A glutamate on one of the target's helices sits in the middle of this site, with leucines and histidines around it. The target is an HTH marR-type domain-containing protein from Lactobacillaceae, and the binder is a 91-residue minibinder. All structures and binding changes here are computed, and none has been checked by measurement.

Target: MDDTALFRLIGSISRQATSDVNQQVRSLGLSNNLFIYLMRIVEHEDLTQAELVHLTRIDKTTLSRALSQLEGRGYIVRVPDAHDRKFKHVRPTGKAKSVYPQIKALEQGYVERAMSGLTAGQRQELHVILNQIDLNLQ

Starting binder: HKEKEIKVKVKVIRIEENEYKVEIEVNDDDVRVRVFLYEDNGIVDVLVFVYEGDKIVSPVMFLLELGDKLIGRQKLPKGRRLTVEAELIEA

Structure prediction before any mutation:
């Protein structure tokens, strides 16, 4: 398998996983990848907005709009940093924490099907390989 | 000295189930590090943000099991290098 075909496969897998979950969270108002940002915010409760841009790897304007939607829907609050007001921290609300287990279960179900038949050793090798590829692109 | 290497060592120490301590070693006093942990089924996601001033110069994410030590290496602007090591151990 050539490397270009492998990379295209990685892209297809990522798009499929995201599409499946986006469809299933529409009734929560978390489509358009909003569920992704919400999960990261619940998992890391004091990220700054800048850190979240880096973690999600989307442009600042797109993330800012997504955060406004999440805030307007009661999923998050944004709090100025105590020492530097230009930095805002993003924190989940009780509403976000209440829906998180449902979204995590959807993600886990997809991942379990996708990773079926792989050994623990193969999964660890894949993590090391993907981490190195990711670092090369940075 | 113009081709500086920034080294960050993150030691994640499991105290008890769902309780962790993080020890951070950096070879440059002007570099600040923020670390976030997320554990799921015995695997710990370690998210490391490396700062120069107010600017994030590189995030690094590791998936660690107990006893793992992983090293991420990146090139930075002006010919510099960043090495981030993360280790998960039991107290």
């Amino acid at each position: 398998m050539d490397d270009t075909a492998l990379f295209r496969l990685i892209g297809s897998i990522s798009r499929q996983a995201t599409s499946d979950v986006n469809q299933q969270v529409r009734s929560l108002g978390l489509s358009n990848n909003l569920f992704i940002y919400l999960m990261r915010i619940v998992e890391h409760e004091d990220l700054t907005q800048a850190e979240l841009v880096h973690l999600t790897r989307i442009d600042k304007t797109t993330l800012s709009r997504a955060l406004s939607q999440l805030e307007g829907r009661g999923y998050i609050v944004r709090v100025p940093d105590a020492h530097d007001r230009k930095f805002k921290h993003v924190r989940p609300t009780g509403k976000a924490k209440s829906v998180y287990p449902q979204i995590k279960a959807l993600e886990q179900g997809y991942v379990e099907r996708a990773m079926s038949g792989l050994t623990a050793g193969q999964r660890q090798e894949l993590h090391v390989i993907l981490n190195q590829i990711d670092l090369n692109l940075q | 000295h113009k081709e500086k290497e920034i080294k960050v060592k993150v030691k994640v120490i499991r105290i008890e189930e769902n309780e962790y301590k993080v020890e951070i070693e950096v070879n440059d006093d002007d570099v600040r590090v923020r670390v976030f942990l997320y554990e799921d089924n015995g695997i710990v996601d370690v998210l490391v943000f490396v700062y120069e001033g107010d600017k994030i110069v590189s995030p690094v994410m590791f998936l660690l099991e107990l006893g793992d030590k992983l090293i991420g290496r990146q090139k930075l602007p002006k010919g510099r290098r960043l090495t981030v090591e993360a280790e998960l151990i039991e107290a």

The binder presents a sheet. Its Arg34, Phe49, Tyr51 and Ile56 surround that glutamate, target Glu51. Each design applies swaps to the baseline, meaning the best binder so far.

With Y51K/V60E/M61L, predicted affinity is much lower. Binder Tyr51 lies against target Glu51 and hydrogen-bonds to it, whereas lysine finds no lasting partner despite its complementary charge. Binder positions 60 and 61 only graze the target before and after, making the lost ring the likeliest cause.

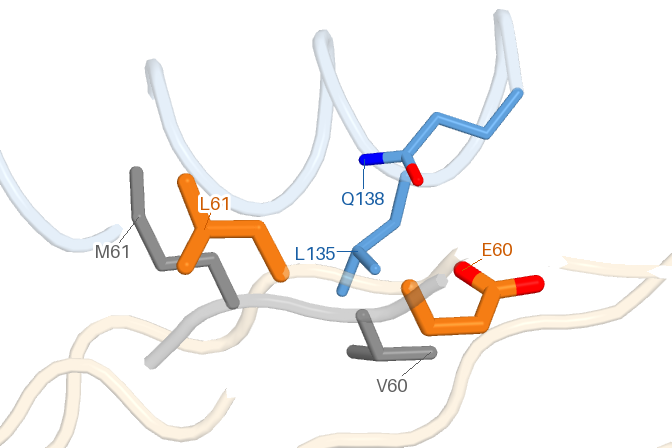
M61L and V60E near target Leu135 and Gln138, with old side chains gray, new ones orange and target residues blue. These views use one predicted model apiece and draw its polar contacts as dashes; only those that persist from model to model count as bonds in the text.

R34H/D54T/I56W is far inferior by the score. The model cannot place this binder reliably, so its new contacts are unknown. The swaps remove binder Arg34's salt bridge to target Glu51, Asp54's to target Lys86, and Ile56's fit against the target helix.

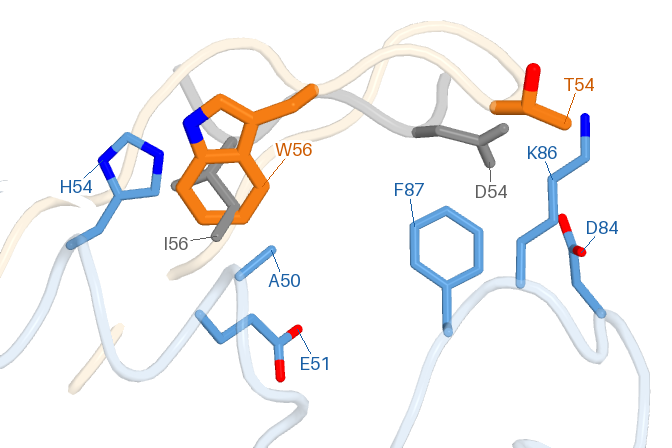
I56W and D54T with target Ala50, Glu51, His54, Asp84, Lys86 and Phe87.

F62L/L63H leaves predicted binding essentially unchanged. Binder His63 rests on target His127 as leucine did, though without the backbone hydrogen bond, and binder position 62 stays marginal. The baseline is kept.

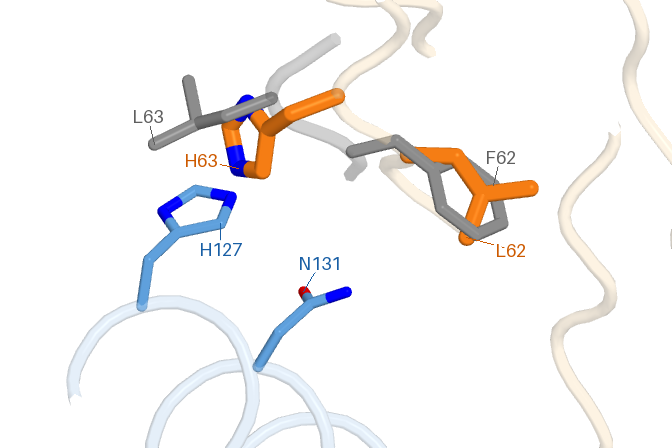
L63H and F62L beside target His127 and Asn131.

The modelled interaction gets weaker with I56E/D68K. Binder Glu56 hydrogen-bonds to target His54 but gives up isoleucine's packing on target Ala50 and Glu51, and binder Tyr51 also stops packing on Glu51. An acid probably suits this already acidic spot poorly. Binder position 68 has little contact either way.

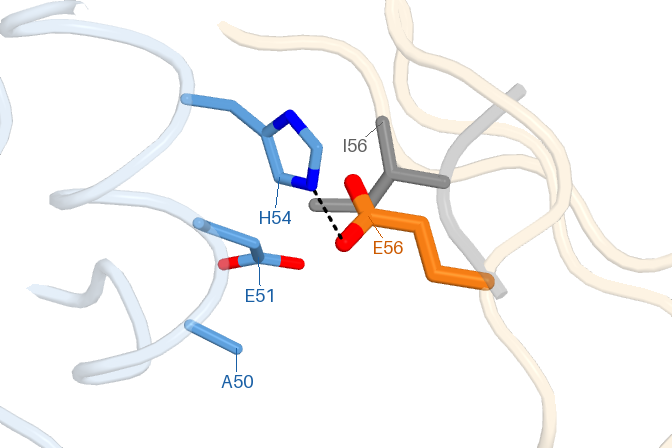
I56E with target Ala50, Glu51 and His54.

F36L/S58D is predicted to bind more weakly. Binder Phe36 spans target His44, Asp46 and Leu47, while the smaller leucine reaches only Leu47. A new hydrogen bond from binder Asp58 to target His54 apparently does not compensate.

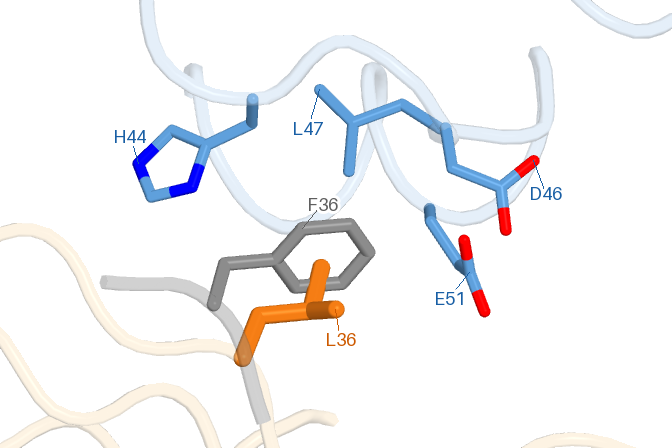
F36L with target His44, Asp46, Leu47 and Glu51.

For Y38R/F49Q/L63I, predicted binding is sharply reduced, and no dependable pose emerges. Two binder rings go at once: Tyr38, which hydrogen-bonds to target Tyr100 and Lys104, and Phe49, which covers target Leu47 and Glu51. Their effects cannot be separated from the swap at 63.

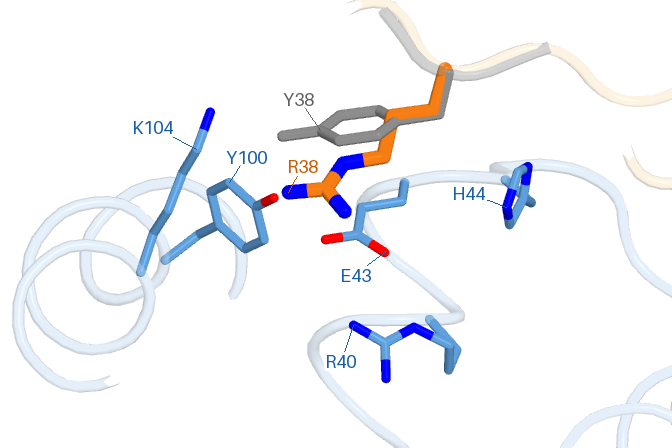
Y38R, overlaid on the earlier design's pose, with target Arg40, Glu43, His44, Tyr100 and Lys104.

I56W/K75D gives a much lower predicted affinity. Binder Trp56 hydrogen-bonds to target His54 but loses target Ala50, and binder Asp54 comes away from target Phe87. Binder position 75 makes no lasting contact, so I suspect the indole is too bulky here.

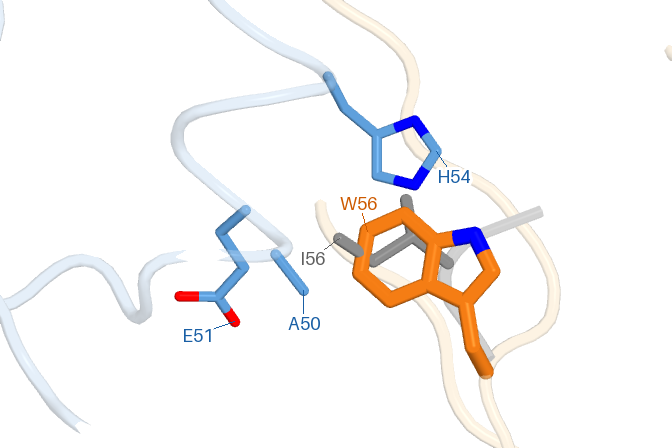
I56W against target Ala50, Glu51 and His54.

M61D/L63E is inferior by the score. Binder Glu63 still packs on and hydrogen-bonds to target His127, and Asp61, like the methionine, only skims the target. The contacts offer no clear explanation.

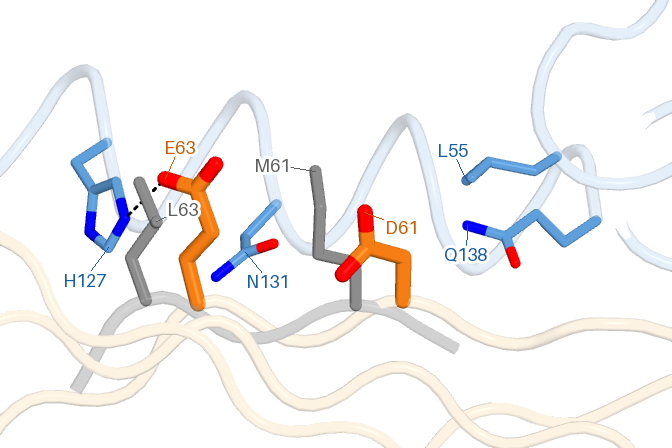
L63E and M61D with target Leu55, His127, Asn131 and Gln138.

Y38E/L63V makes the modelled interaction much weaker. Binder Glu38 loses tyrosine's hydrogen bonds and puts a negative charge next to target Glu43, and the salt bridge from binder Asp40 to target Lys104 disappears. Binder Val63 still touches target His127, so position 38 is the stronger suspect.

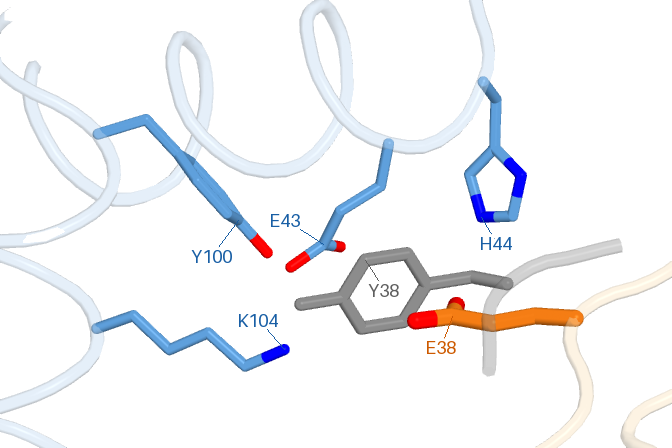
Y38E with target Glu43, His44, Tyr100 and Lys104.

Predicted binding falls steeply with F36Y/Y38Q. Binder Tyr36 gains a hydrogen bond to target Glu51 while leaving target Asp46. Binder Gln38 stays on target Glu43 but reaches neither Tyr100 nor Lys104, suggesting that a flexible amide is a poor substitute for the ring.

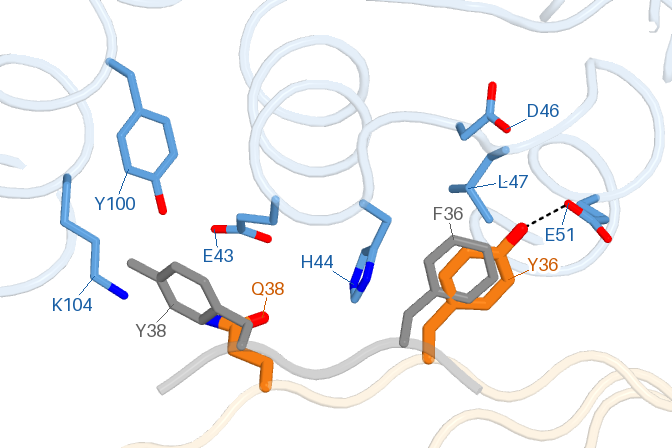
F36Y and Y38Q with target Glu43, His44, Asp46, Leu47, Glu51, Tyr100 and Lys104.

F49Y/Y51L is predicted to bind far more weakly, and its placement is uncertain. Both original binder rings press on target Glu51. Leucine cannot supply Tyr51's hydrogen bond, and tyrosine at 49 brings a hydroxyl toward target Leu47, so either could contribute.

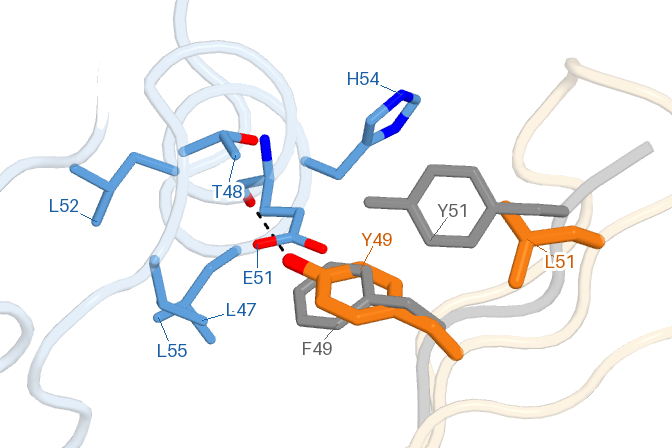
F49Y and Y51L with target Leu47, Thr48, Glu51, Leu52, His54 and Leu55.

With L47E/L70G, predicted affinity is much lower. Binder Glu47 still meets target Leu55, but now offers a charged group to a hydrophobic partner. Glycine at binder position 70 removes a faint contact and may also loosen the strand.

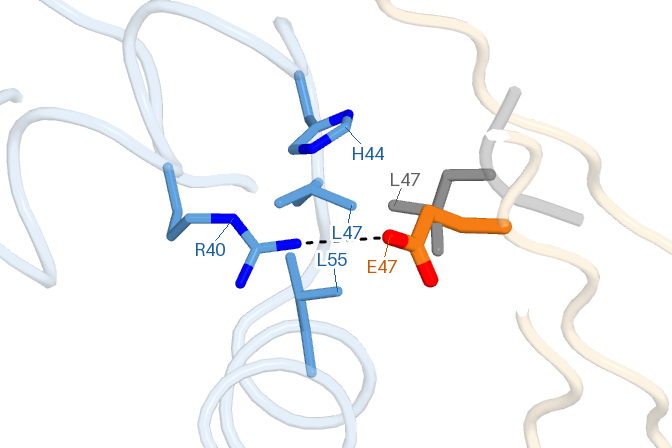
L47E with target Arg40, His44, Leu47 and Leu55.

V12A/Y38H improves predicted binding and becomes the baseline. Binder His38 keeps a ring on target Glu43, although tyrosine's hydrogen bonds are absent in this model. Elsewhere, binder Asp45 gains a hydrogen bond to target His44, and binder Ile43 and Met61 settle on target His127 and Leu55 respectively. A smaller ring may let the sheet seat differently, but binder Ala12, away from the interface, could also play a part.

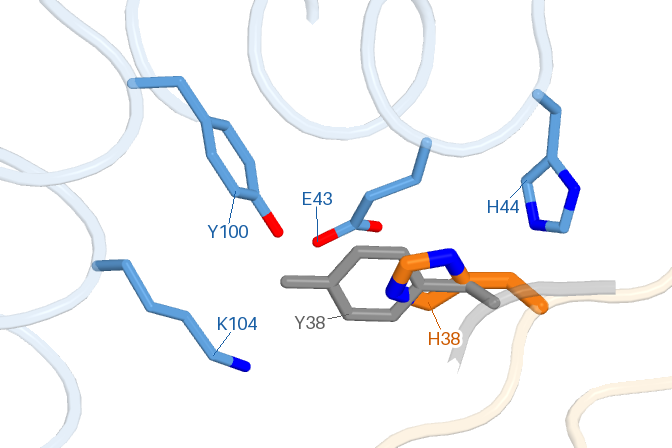
Y38H with target Glu43, His44, Tyr100 and Lys104.

Against this new baseline, L47Q/M61L is inferior by the score. Binder Leu47 now touches target His44 and Leu55, and glutamine retains only Leu55. Binder Leu61 keeps a backbone hydrogen bond to target Gln138 but loses methionine's packing there and on Leu55. Thinner packing is a plausible cause.

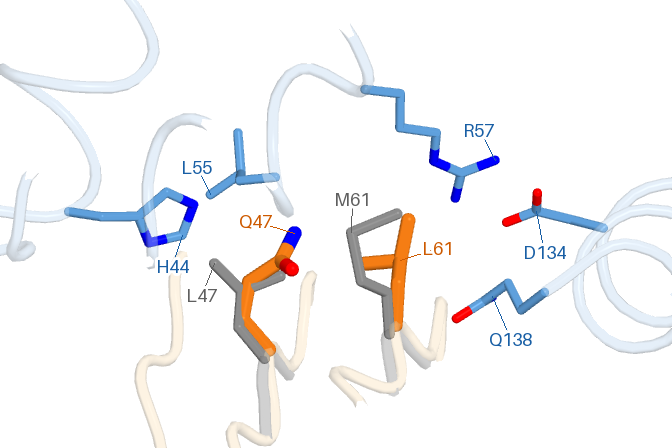
M61L and L47Q with target His44, Leu55, Arg57, Asp134 and Gln138.

Predicted affinity is about the same for F36H/D45E, which is not carried forward. The longer binder Glu45 forms a salt bridge with target Arg40 and packs on target His44, though it also approaches target Glu43. Binder His36 loses phenylalanine's contact with His44, so a gain and a loss may cancel.

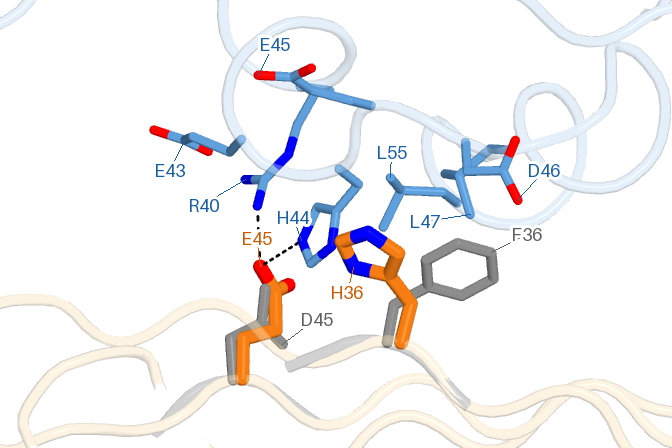
F36H and D45E with target Arg40, Glu43, His44, Glu45, Asp46, Leu47 and Leu55.

The modelled interaction gets much weaker with L47E/F49I/L63F. Binder Glu47 reaches target Arg40 but leaves His44, and binder Ile49 slips off target Leu47. Binder Asp45 and Asp54 lose their bonds to target His44 and Lys86. The new salt bridge, and binder Phe63's packing on target Asn131, seem poor compensation for a disturbed centre.

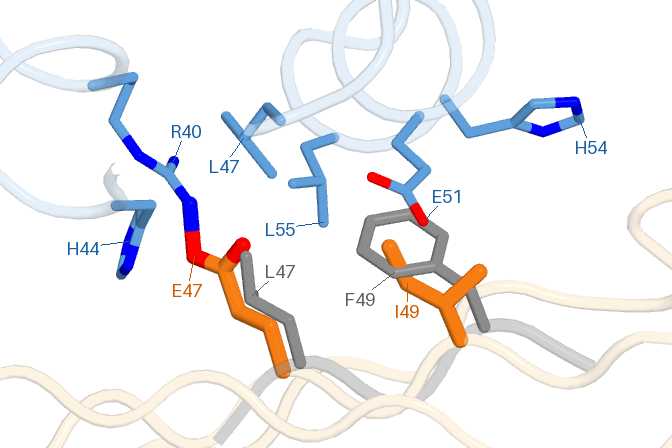
L47E and F49I with target Arg40, His44, Leu47, Glu51, His54 and Leu55.

D45E/P59K/M61S is predicted to bind more tightly and takes over as the baseline. Binder Glu45 again pairs with target Arg40, this time with binder Phe36 intact. Where proline packed only on target His54, binder Lys59 also covers Leu55, forms a salt bridge with Asp134 and makes a backbone hydrogen bond to Gln138, despite target Arg57 nearby. Binder Ser61 gives up methionine's contacts, which Lys59 largely inherits. No swap can be credited alone.

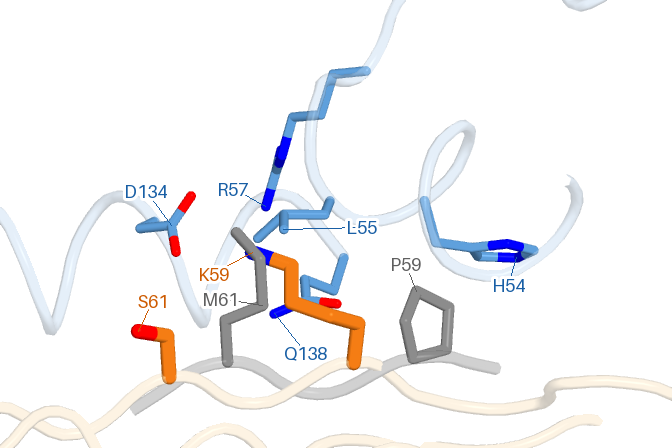
P59K and M61S with target His54, Leu55, Arg57, Asp134 and Gln138.

H38Y/E45N reduces predicted binding. Binder His38 hydrogen-bonds to target Tyr100 in this baseline, and tyrosine adds a bond to Lys104. Binder Asn45, however, loses both target Arg40 and His44, which points to the value of the long acid.

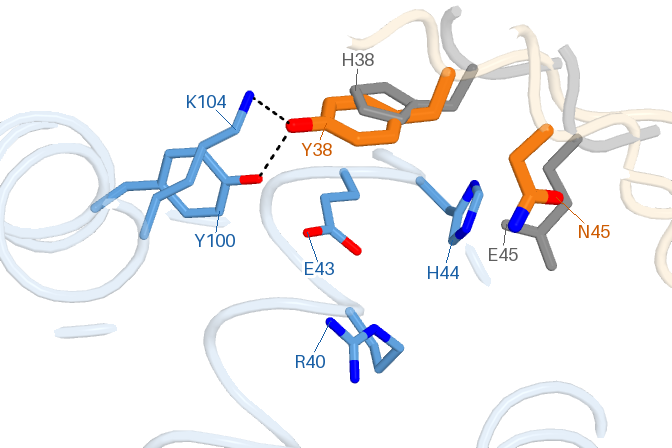
H38Y and E45N with target Arg40, Glu43, His44, Tyr100 and Lys104.

Predicted affinity is lower with D40T/F49Y/L63V. Binder Thr40 trades the salt bridge to target Lys104 for a hydrogen bond and packing, and binder Lys59 loses target Asp134 and Gln138. Binder Tyr49 and Val63 keep their packing and add hydrogen bonds involving the backbone, so the lost charge pairs may matter more.

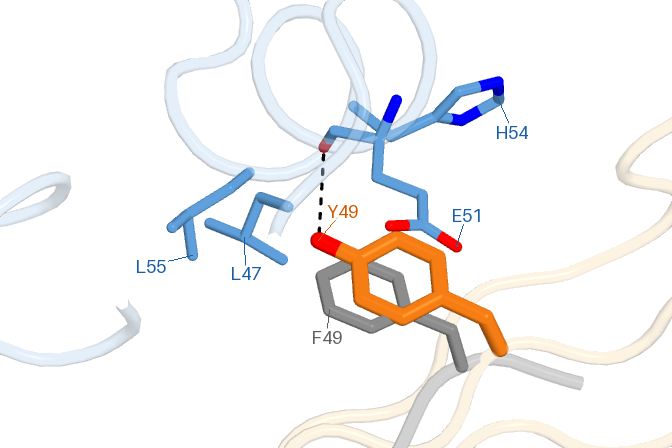
F49Y with target Leu47, Glu51, His54 and Leu55.

The best design overall carries V12A/Y38H/D45E/P59K/M61S. It is far superior to the start by the score, and its interface is modelled with confidence.

Final binder: HKEKEIKVKVKAIRIEENEYKVEIEVNDDDVRVRVFLHEDNGIVEVLVFVYEGDKIVSKVSFLLELGDKLIGRQKLPKGRRLTVEAELIEA

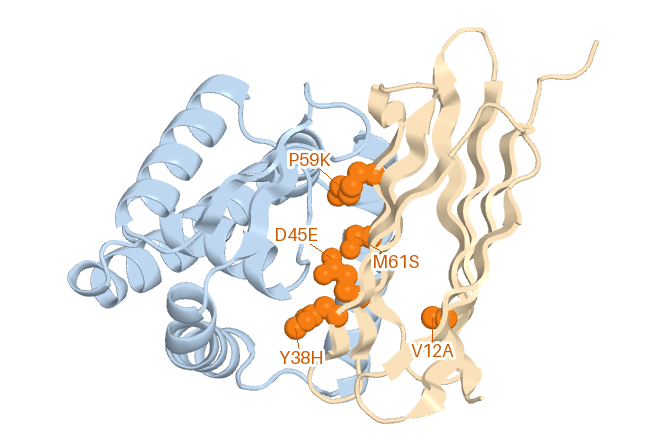
The whole final complex, with the target pale blue, the binder pale orange and side chains that differ from the start as orange spheres.

Since the swaps always come in groups, the lessons for single positions are inferences. At the centre, the predictions favor keeping binder Arg34, Phe49, Tyr51 and a compact hydrophobic Ile56 around target Glu51. Binder Phe36 and Leu47 supply the hydrophobic cover for target His44, Leu47 and Leu55. Binder position 38 seems to want a ring against target Glu43, with histidine in the best design.

Around that centre, the predictions favor matched charges: binder Asp40 with target Lys104, Glu45 with target Arg40, and Lys59 with target Asp134. Binder position 63 can keep leucine against target His127, and histidine appears tolerated.

They argue against arginine, glutamate or glutamine at binder position 38, polar residues at 47, tryptophan or glutamate at 56, and replacing the rings at 49 and 51. Extra hydrogen bonds often fail to improve predicted binding when existing packing or charge pairs are lost along the way.